A minibinder against a Gordonia spumicola protein

The surface our binder covers is mostly beta strand: an extended stretch near the start of the target's chain, and neighbouring strands that mix greasy and polar side chains. The target is a glycosyl hydrolase family 32 C-terminal domain-containing protein from Gordonia spumicola. Every structure here is computed, and every verdict on binding comes from a prediction, not a measurement.

Here is the target: MTGGRPTLTSHVVDPISTGGSIVYRKNDVRLRVGSTTLPPQRRAYRASVVVEPDGADSVSLVLRASNDQSEHTEIRYDTAAHRLSVDRTRSGDVLFGPLFPSVSSATVPLQNGRLTLDVYVDSSSVEVFAQDGQYCVTNLVYPKPSSTGMTVVSRGGRAMLRELTVTAYPATR

And here is our starting minibinder, 83 residues long: SRVFRILVRLADLKVGESTTTSRTAPDDDGNSTADVTIRQTQLPDGTLELRITVTLDGKTYDYEQKQLAKSKYPREFILTDPN

A model of the two together, with the target as the first chain:
């Protein structure tokens, strides 16, 4: 279509150029059905993700997870619904307000069969920018400092992880 | 196509407060300008509601996003006009 509505995208002004370090990178991984635990154990980082769901029912990135997985924040993509969600209902301290335990979502179409995510994590937030910033789903979270786990999950099929890059910021520990 | 860049610092507001800023933004080539108004409202769930109104070539477009005020990082909004 020519002459369409202008597109507005939003982007974090990138701190990586000021000293961030790649701590994990994988490309072109066909995910197993189920959970795959990733090596990073961190409270603050940027995760750049490109995934092709390829008919999997859903693909998730599960962040700030405790060792037993009872505490976590889940970024989930439901393939059939084209729905990107951030589920903070188990993200840590959630009972201080009745509206805080919630699932936030947006309808995010794939682009050329791909979902591109830029995820910014710090001690009290998970911010998700999809499709180069066309969609944004952001959440406050209050996990325990020890909840540093990261897991990718493919359900009902084997999604293709085209890229996963985890970058730690200089101020992280 | 024309590209306009708008740097936004997320406001630090009490629940229910709003702030509004307006500016013009040139395209990357300097040939056109867009009028941009950004309203930020702090919601009870901890998010900052952004309502962005853009006037370009006499037409007005409205955009809505939710962001977190506690983010340390400014936002760059990029408006891409396909014409």
């Amino acid at each position: 279509m020519t002459g369409g509505r202008p597109t507005l995208t939003s982007h974090v002004v990138d701190p990586i150029s000021t000293g961030g370090s790649i701590v994990y990178r994988k490309n072109d991984v066909r995910l197993r059905v189920g959970s795959t635990t990733l090596p990073p154990q961190r409270r603050a980082y940027r995760a750049s993700v490109v995934v092709e769901p390829d008919g999997a029912d859903s693909v998730s990135l599960v962040l700030r997870a405790s060792n037993d997985q009872s505490e976590h924040t889940e970024i989930r993509y439901d393939t059939a619904a084209h729905r990107l969600s951030v589920d903070r209902t188990r993200s840590g301290d959630v009972l201080f307000g009745p509206l805080f335990p919630s699932v936030s979502s947006a309808t995010v179409p794939l682009q050329n069969g791909r979902l591109t995510l830029d995820v910014y994590v710090d001690s009290s937030s998970v911010e998700v920018f999809a499709q180069d910033g066309q969609y944004c789903v952001t959440n406050l979270v209050y996990p325990k400092p020890s909840s540093t786990g990261m897991t990718v999950v493919s359900r009902g099929g084997r999604a293709m992880l085209r890229e996963l890059t985890v970058t730690a910021y200089p101020a992280t520990r | 196509s024309r590209v306009f860049r708008i740097l936004v610092r997320l406001a630090d507001l009490k629940v229910g407060e709003s702030t509004t800023t307006s500016r013009t933004a040139p395209d990357d080539d300097g040939n056109s300008t867009a009028d941009v108004t950004i309203r930020q409202t702090q919601l009870p769930d901890g998010t900052l509601e952004l309502r962005i109104t853009v006037t370009l070539d006499g037409k007005t477009y409205d955009y809505e996003q939710k962001q977190l005020a506690k983010s340390k990082y400014p936002r760059e909004f990029i408006l891409t006009d396909p014409n």

The binder's sixth strand pairs backbone to backbone with target T7, T9 and H11, while its fifth strand and the loop between them lie alongside. Each round mutates the best design so far.

We begin with Y61V+D62N+I78G, and predicted affinity decreases. In the fifth strand, binder V61 reaches target R5 but loses P6, while N62 keeps its backbone hydrogen bond to R5. In the sixth, G78 still pairs with target T9 but no longer touches H11. Lost packing and glycine's flexibility are plausible costs, though we cannot separate them. We keep the starting design.

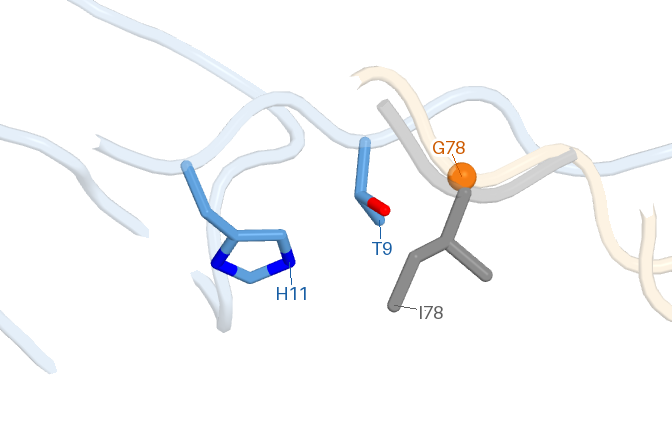
I78G near target T9 and H11, with the old side chain gray, the new one orange and target residues blue. Throughout, dashed lines are the polar contacts of just the one model drawn; a bond that most other predictions lack is treated as absent in the text.

Round two, Q67A+F77V, leaves predicted affinity about level. Binder position 67 gives up its hydrogen bond to target S10, and position 77 lets go of S10 while still touching L8. Those contacts seem dispensable here, perhaps offset by binder Q65 settling against L8. Neither mutation is kept.

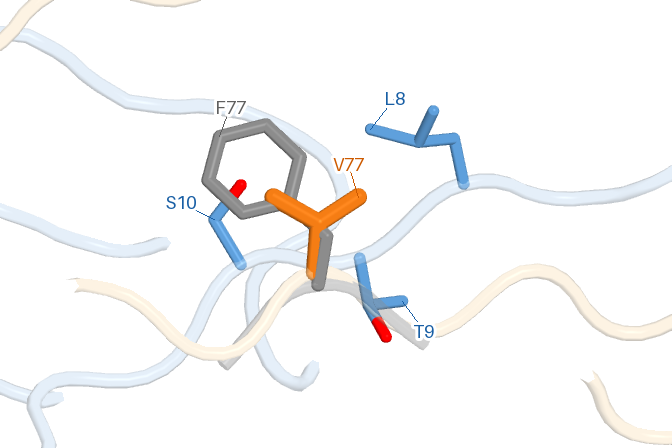
F77V with target L8, T9 and S10.

Next comes R75A, which underperforms by a wide margin in silico. Binder R75, in the sixth strand, lies against target V12 and F129 and forms a salt bridge with E127. Alanine has neither the reach nor the charge, and the prediction no longer places the binder reliably. We discard it.

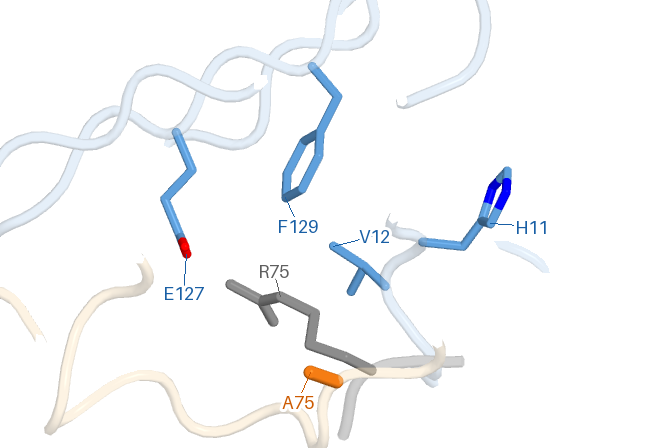
R75A with target H11, V12, E127 and F129.

With R75K, predicted affinity increases. Lysine preserves both the packing and the salt bridge, suggesting that this site wants a long carbon chain with a positive tip. Why it beats arginine is less clear, although binder Q65 gains hydrogen bonds to the backbone of target G133 and Q134. We carry K75 forward.

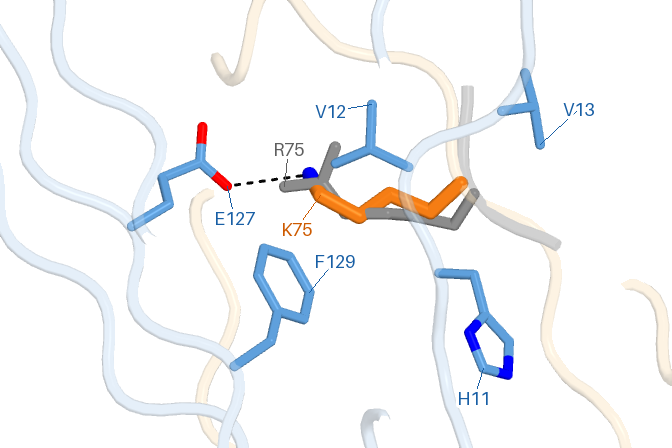
R75K with target H11, V12, V13, E127 and F129.

Round five tries E76D, which outperforms the best design so far in silico and is kept. The shorter acid maintains the same backbone pairing with target H11. Elsewhere, binder K75 now touches H11 and the backbone of binder Q67 bonds to target T138, so the benefit may be indirect.

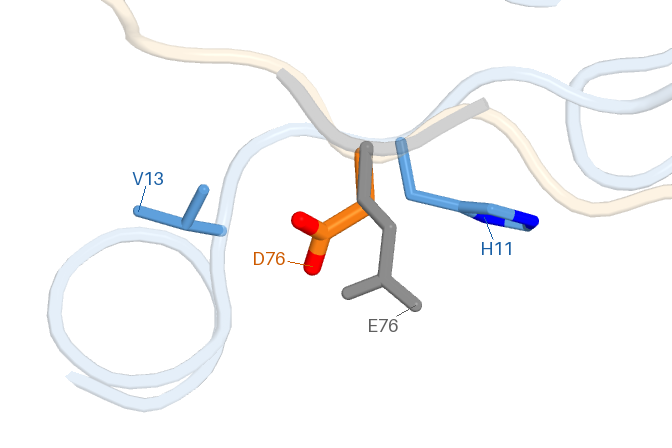
E76D beside target H11 and V13.

Now we take I6P+K72R+I78T, and predicted affinity increases. Binder position 6, in a loop, goes from grazing target L8 to having no lasting contact, and T78 preserves the pairing with target T9. In the loop between the strands, R72 keeps lysine's salt bridge to target D122, and also rests against that residue and bonds to the backbone of P170. Binder Y73 gains a hold on target V121. Arginine's broad tip is an appealing explanation, but it is not tested alone. All three mutations stay.

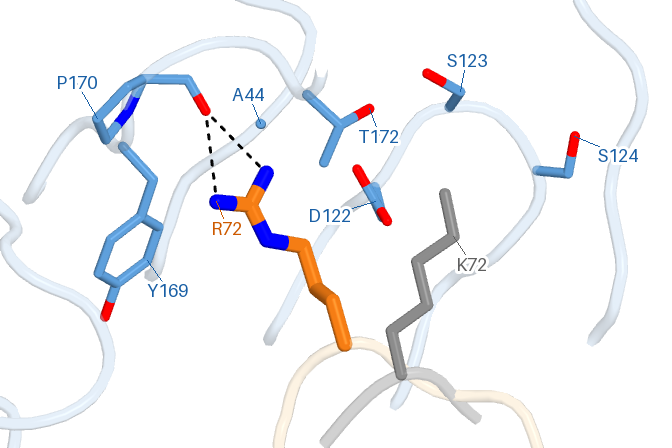
K72R among target residues including D122, P170 and T172.

For F77H, predicted affinity is essentially unchanged. Histidine trades phenylalanine's packing against target S10 for a hydrogen bond to it, apparently an even exchange. We stay with F77.

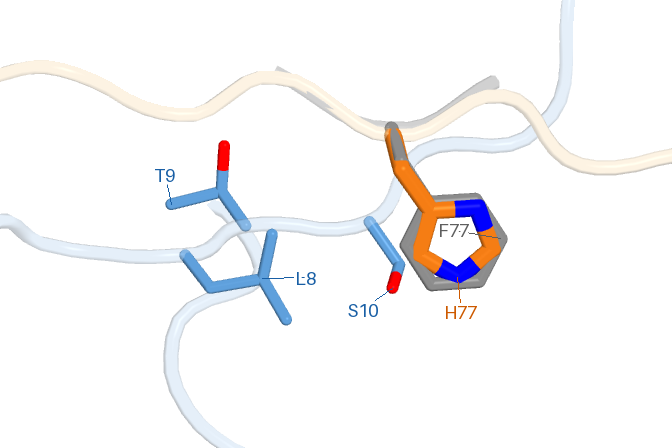
F77H with target L8, T9 and S10.

Round eight combines Q65F+F77H, and the pair outperforms the best design so far in silico. Binder Q65, in the fifth strand, had hydrogen bonds to target S10 and the G133 backbone. Phenylalanine instead spreads across target L8, T9, S10 and C136, while H77 both touches and bonds to S10. Binder K66 also regains backbone pairing with target C136. Since F77H alone made no difference, the new ring at 65 probably drives the gain, possibly helped by histidine supplying a polar partner for S10. We keep both.

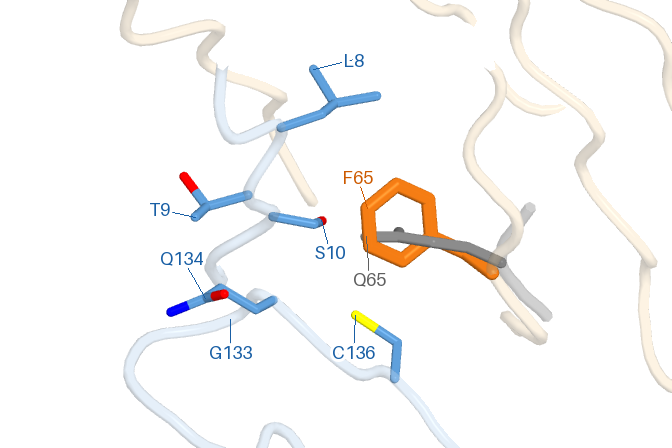
Q65F with target L8, T9, S10, G133, Q134 and C136.

Then Q67T+R72L+L79F underperforms in silico. Binder T67 loses the hydrogen bond to target S10, and L72 abandons target D122 and P170 to lean on R173. F79 covers target P6 and L8 just as leucine did, but the binder's fifth strand releases R5. The missing salt bridge is one suspect among several, and we drop the set.

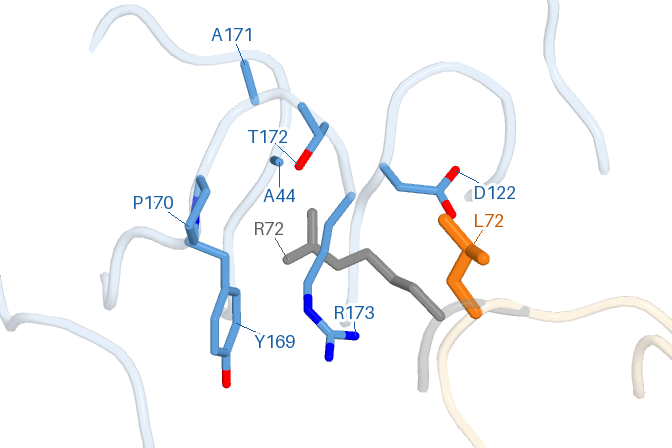
R72L with target residues including D122, P170 and R173.

With L68W, predicted affinity decreases. This loop position still touches target L140 and adds a backbone hydrogen bond to T138. However, binder T47 and K66 lose contacts with T138, and R72 loses its bond to target P170. The bulky ring may be nudging its neighbours out of place, so leucine remains.

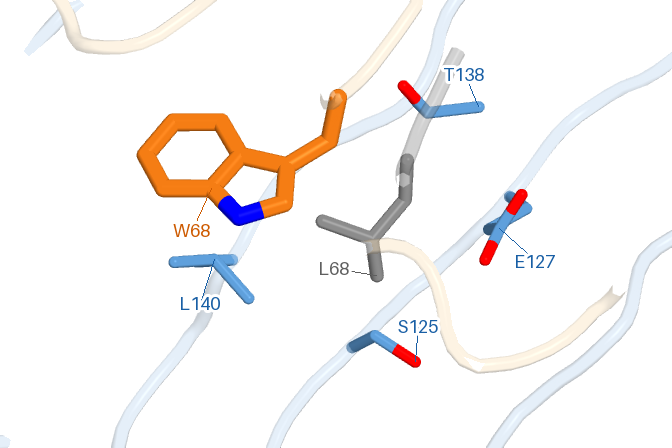
L68W with target S125, E127, T138 and L140.

Round eleven is D45A+R72H, and predicted affinity decreases sharply. Binder D45, in a loop, only brushes target R88 and L140, whereas alanine touches F100. H72 still touches and hydrogen-bonds to target D122, but being shorter and mostly uncharged, it loses the salt bridge and the reach to P170 and T172. This echoes the round with leucine at 72, though D45A may share the blame. Both are set aside.

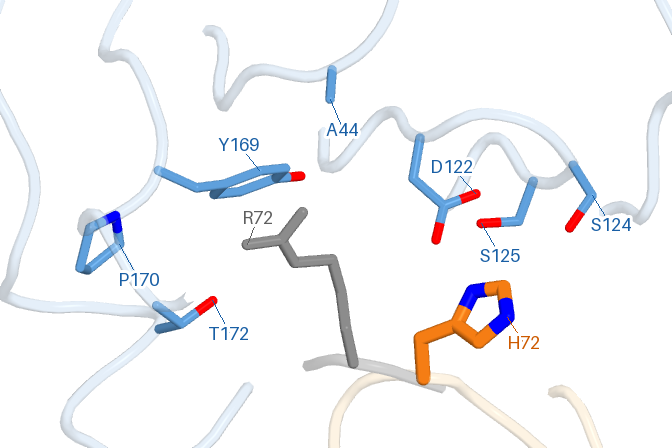
R72H with target residues including D122, P170 and T172.

We turn to F65W, which underperforms in silico. Tryptophan keeps phenylalanine's contacts and adds target Y135 and a hydrogen bond to the Q134 backbone. Meanwhile, binder Y63 slips off target P6, and R72 loses its packing against D122. A larger ring may gain locally while disturbing the wider fit. F65 stays.

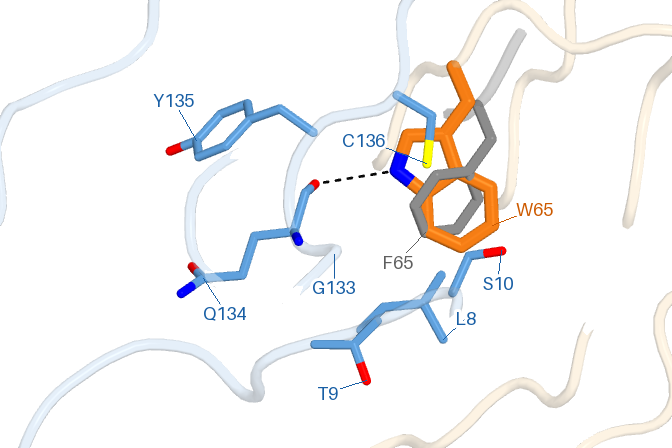
F65W with target residues including L8, Q134, Y135 and C136.

Predicted affinity decreases with Y63I. In the fifth strand, binder Y63 covers target R5 through L8 and bonds to the P6 backbone. Isoleucine reaches only L8, and binder K66 loses hydrogen bonds to target C136 and T138. Tyrosine's broad ring and hydroxyl seem better suited to this stretch, and we retain it.

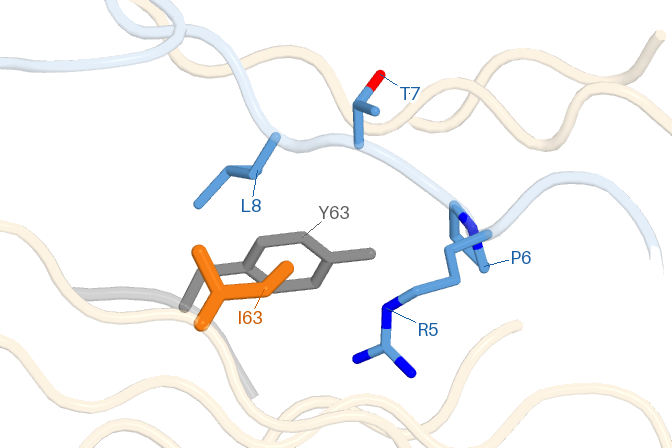
Y63I with target R5, P6, T7 and L8.

Round fourteen, K66H, leaves predicted affinity roughly where it was. This fifth-strand position meets the target through its backbone, and histidine still bonds to C136 and T138, although the pairing with T138 is reduced. That may explain why the side chain matters little. Lysine remains.

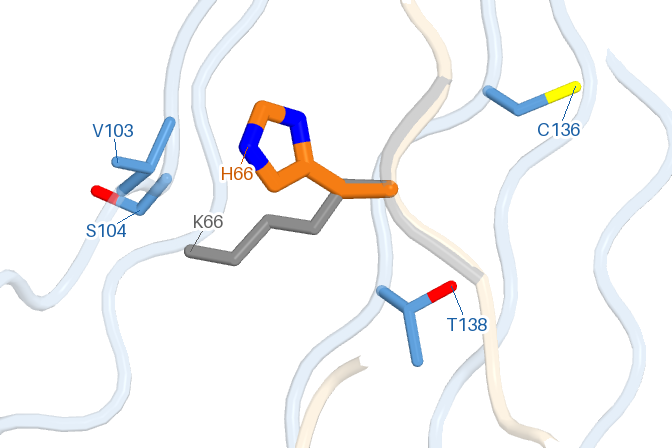
K66H with target V103, S104, C136 and T138.

The pair Q67F+Y73H underperforms in silico. Binder F67 touches target C136 but cannot hydrogen-bond to S10. In the loop, binder Y73 nestles among target V12, I16, Y120, V121 and Y169 and bonds to the V121 backbone. Histidine keeps only V12 and I16 of these. Because the S10 bond seemed expendable in round two, a poorly filled pocket is the likelier cause, though neither mutation is isolated. We keep neither.

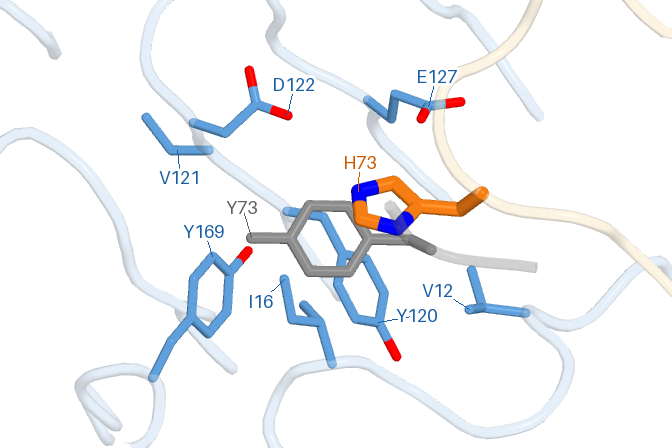
Y73H with target residues including V12, I16, Y120, V121 and Y169.

Our overall best is therefore the design from round eight, carrying I6P+Q65F+K72R+R75K+E76D+F77H+I78T. It far outperforms the start in silico, with a confidently predicted interface.

Here is its sequence: SRVFRPLVRLADLKVGESTTTSRTAPDDDGNSTADVTIRQTQLPDGTLELRITVTLDGKTYDYEFKQLAKSRYPKDHTLTDPN

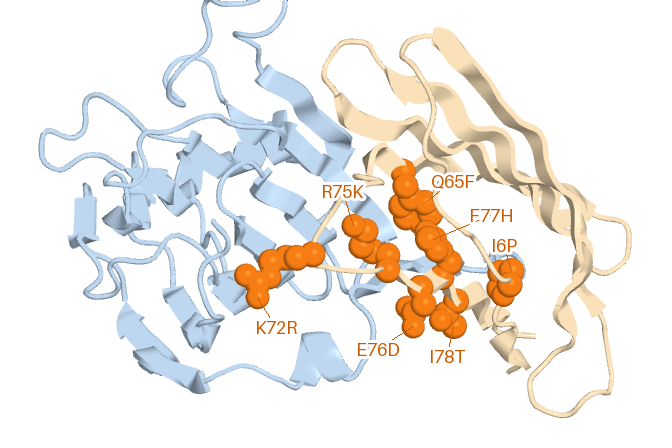
The final complex, with the target pale blue, the binder pale orange and side chains that differ from the start as orange spheres.

So what does this target want? The predictions favor a binder strand paired with target T7, T9 and H11, with aspartate preferred to glutamate at binder position 76. They favor a long, positive side chain at 75, lysine above arginine, crossing target V12 and F129 to reach E127. Arginine at 72, facing target D122, also looks valuable, though that evidence comes from combined mutations.

They also favor well-fitted rings on the binder: tyrosine at 63 along target R5 to L8, phenylalanine at 65 between L8 and C136, and probably tyrosine at 73 beside V121. Binder positions 66 and 77 look more forgiving. What to avoid, by these predictions, is stripping away the positive side chains, trading those tyrosines for smaller residues, or putting tryptophan at 65 or 68, where added contacts come with lower predicted affinity.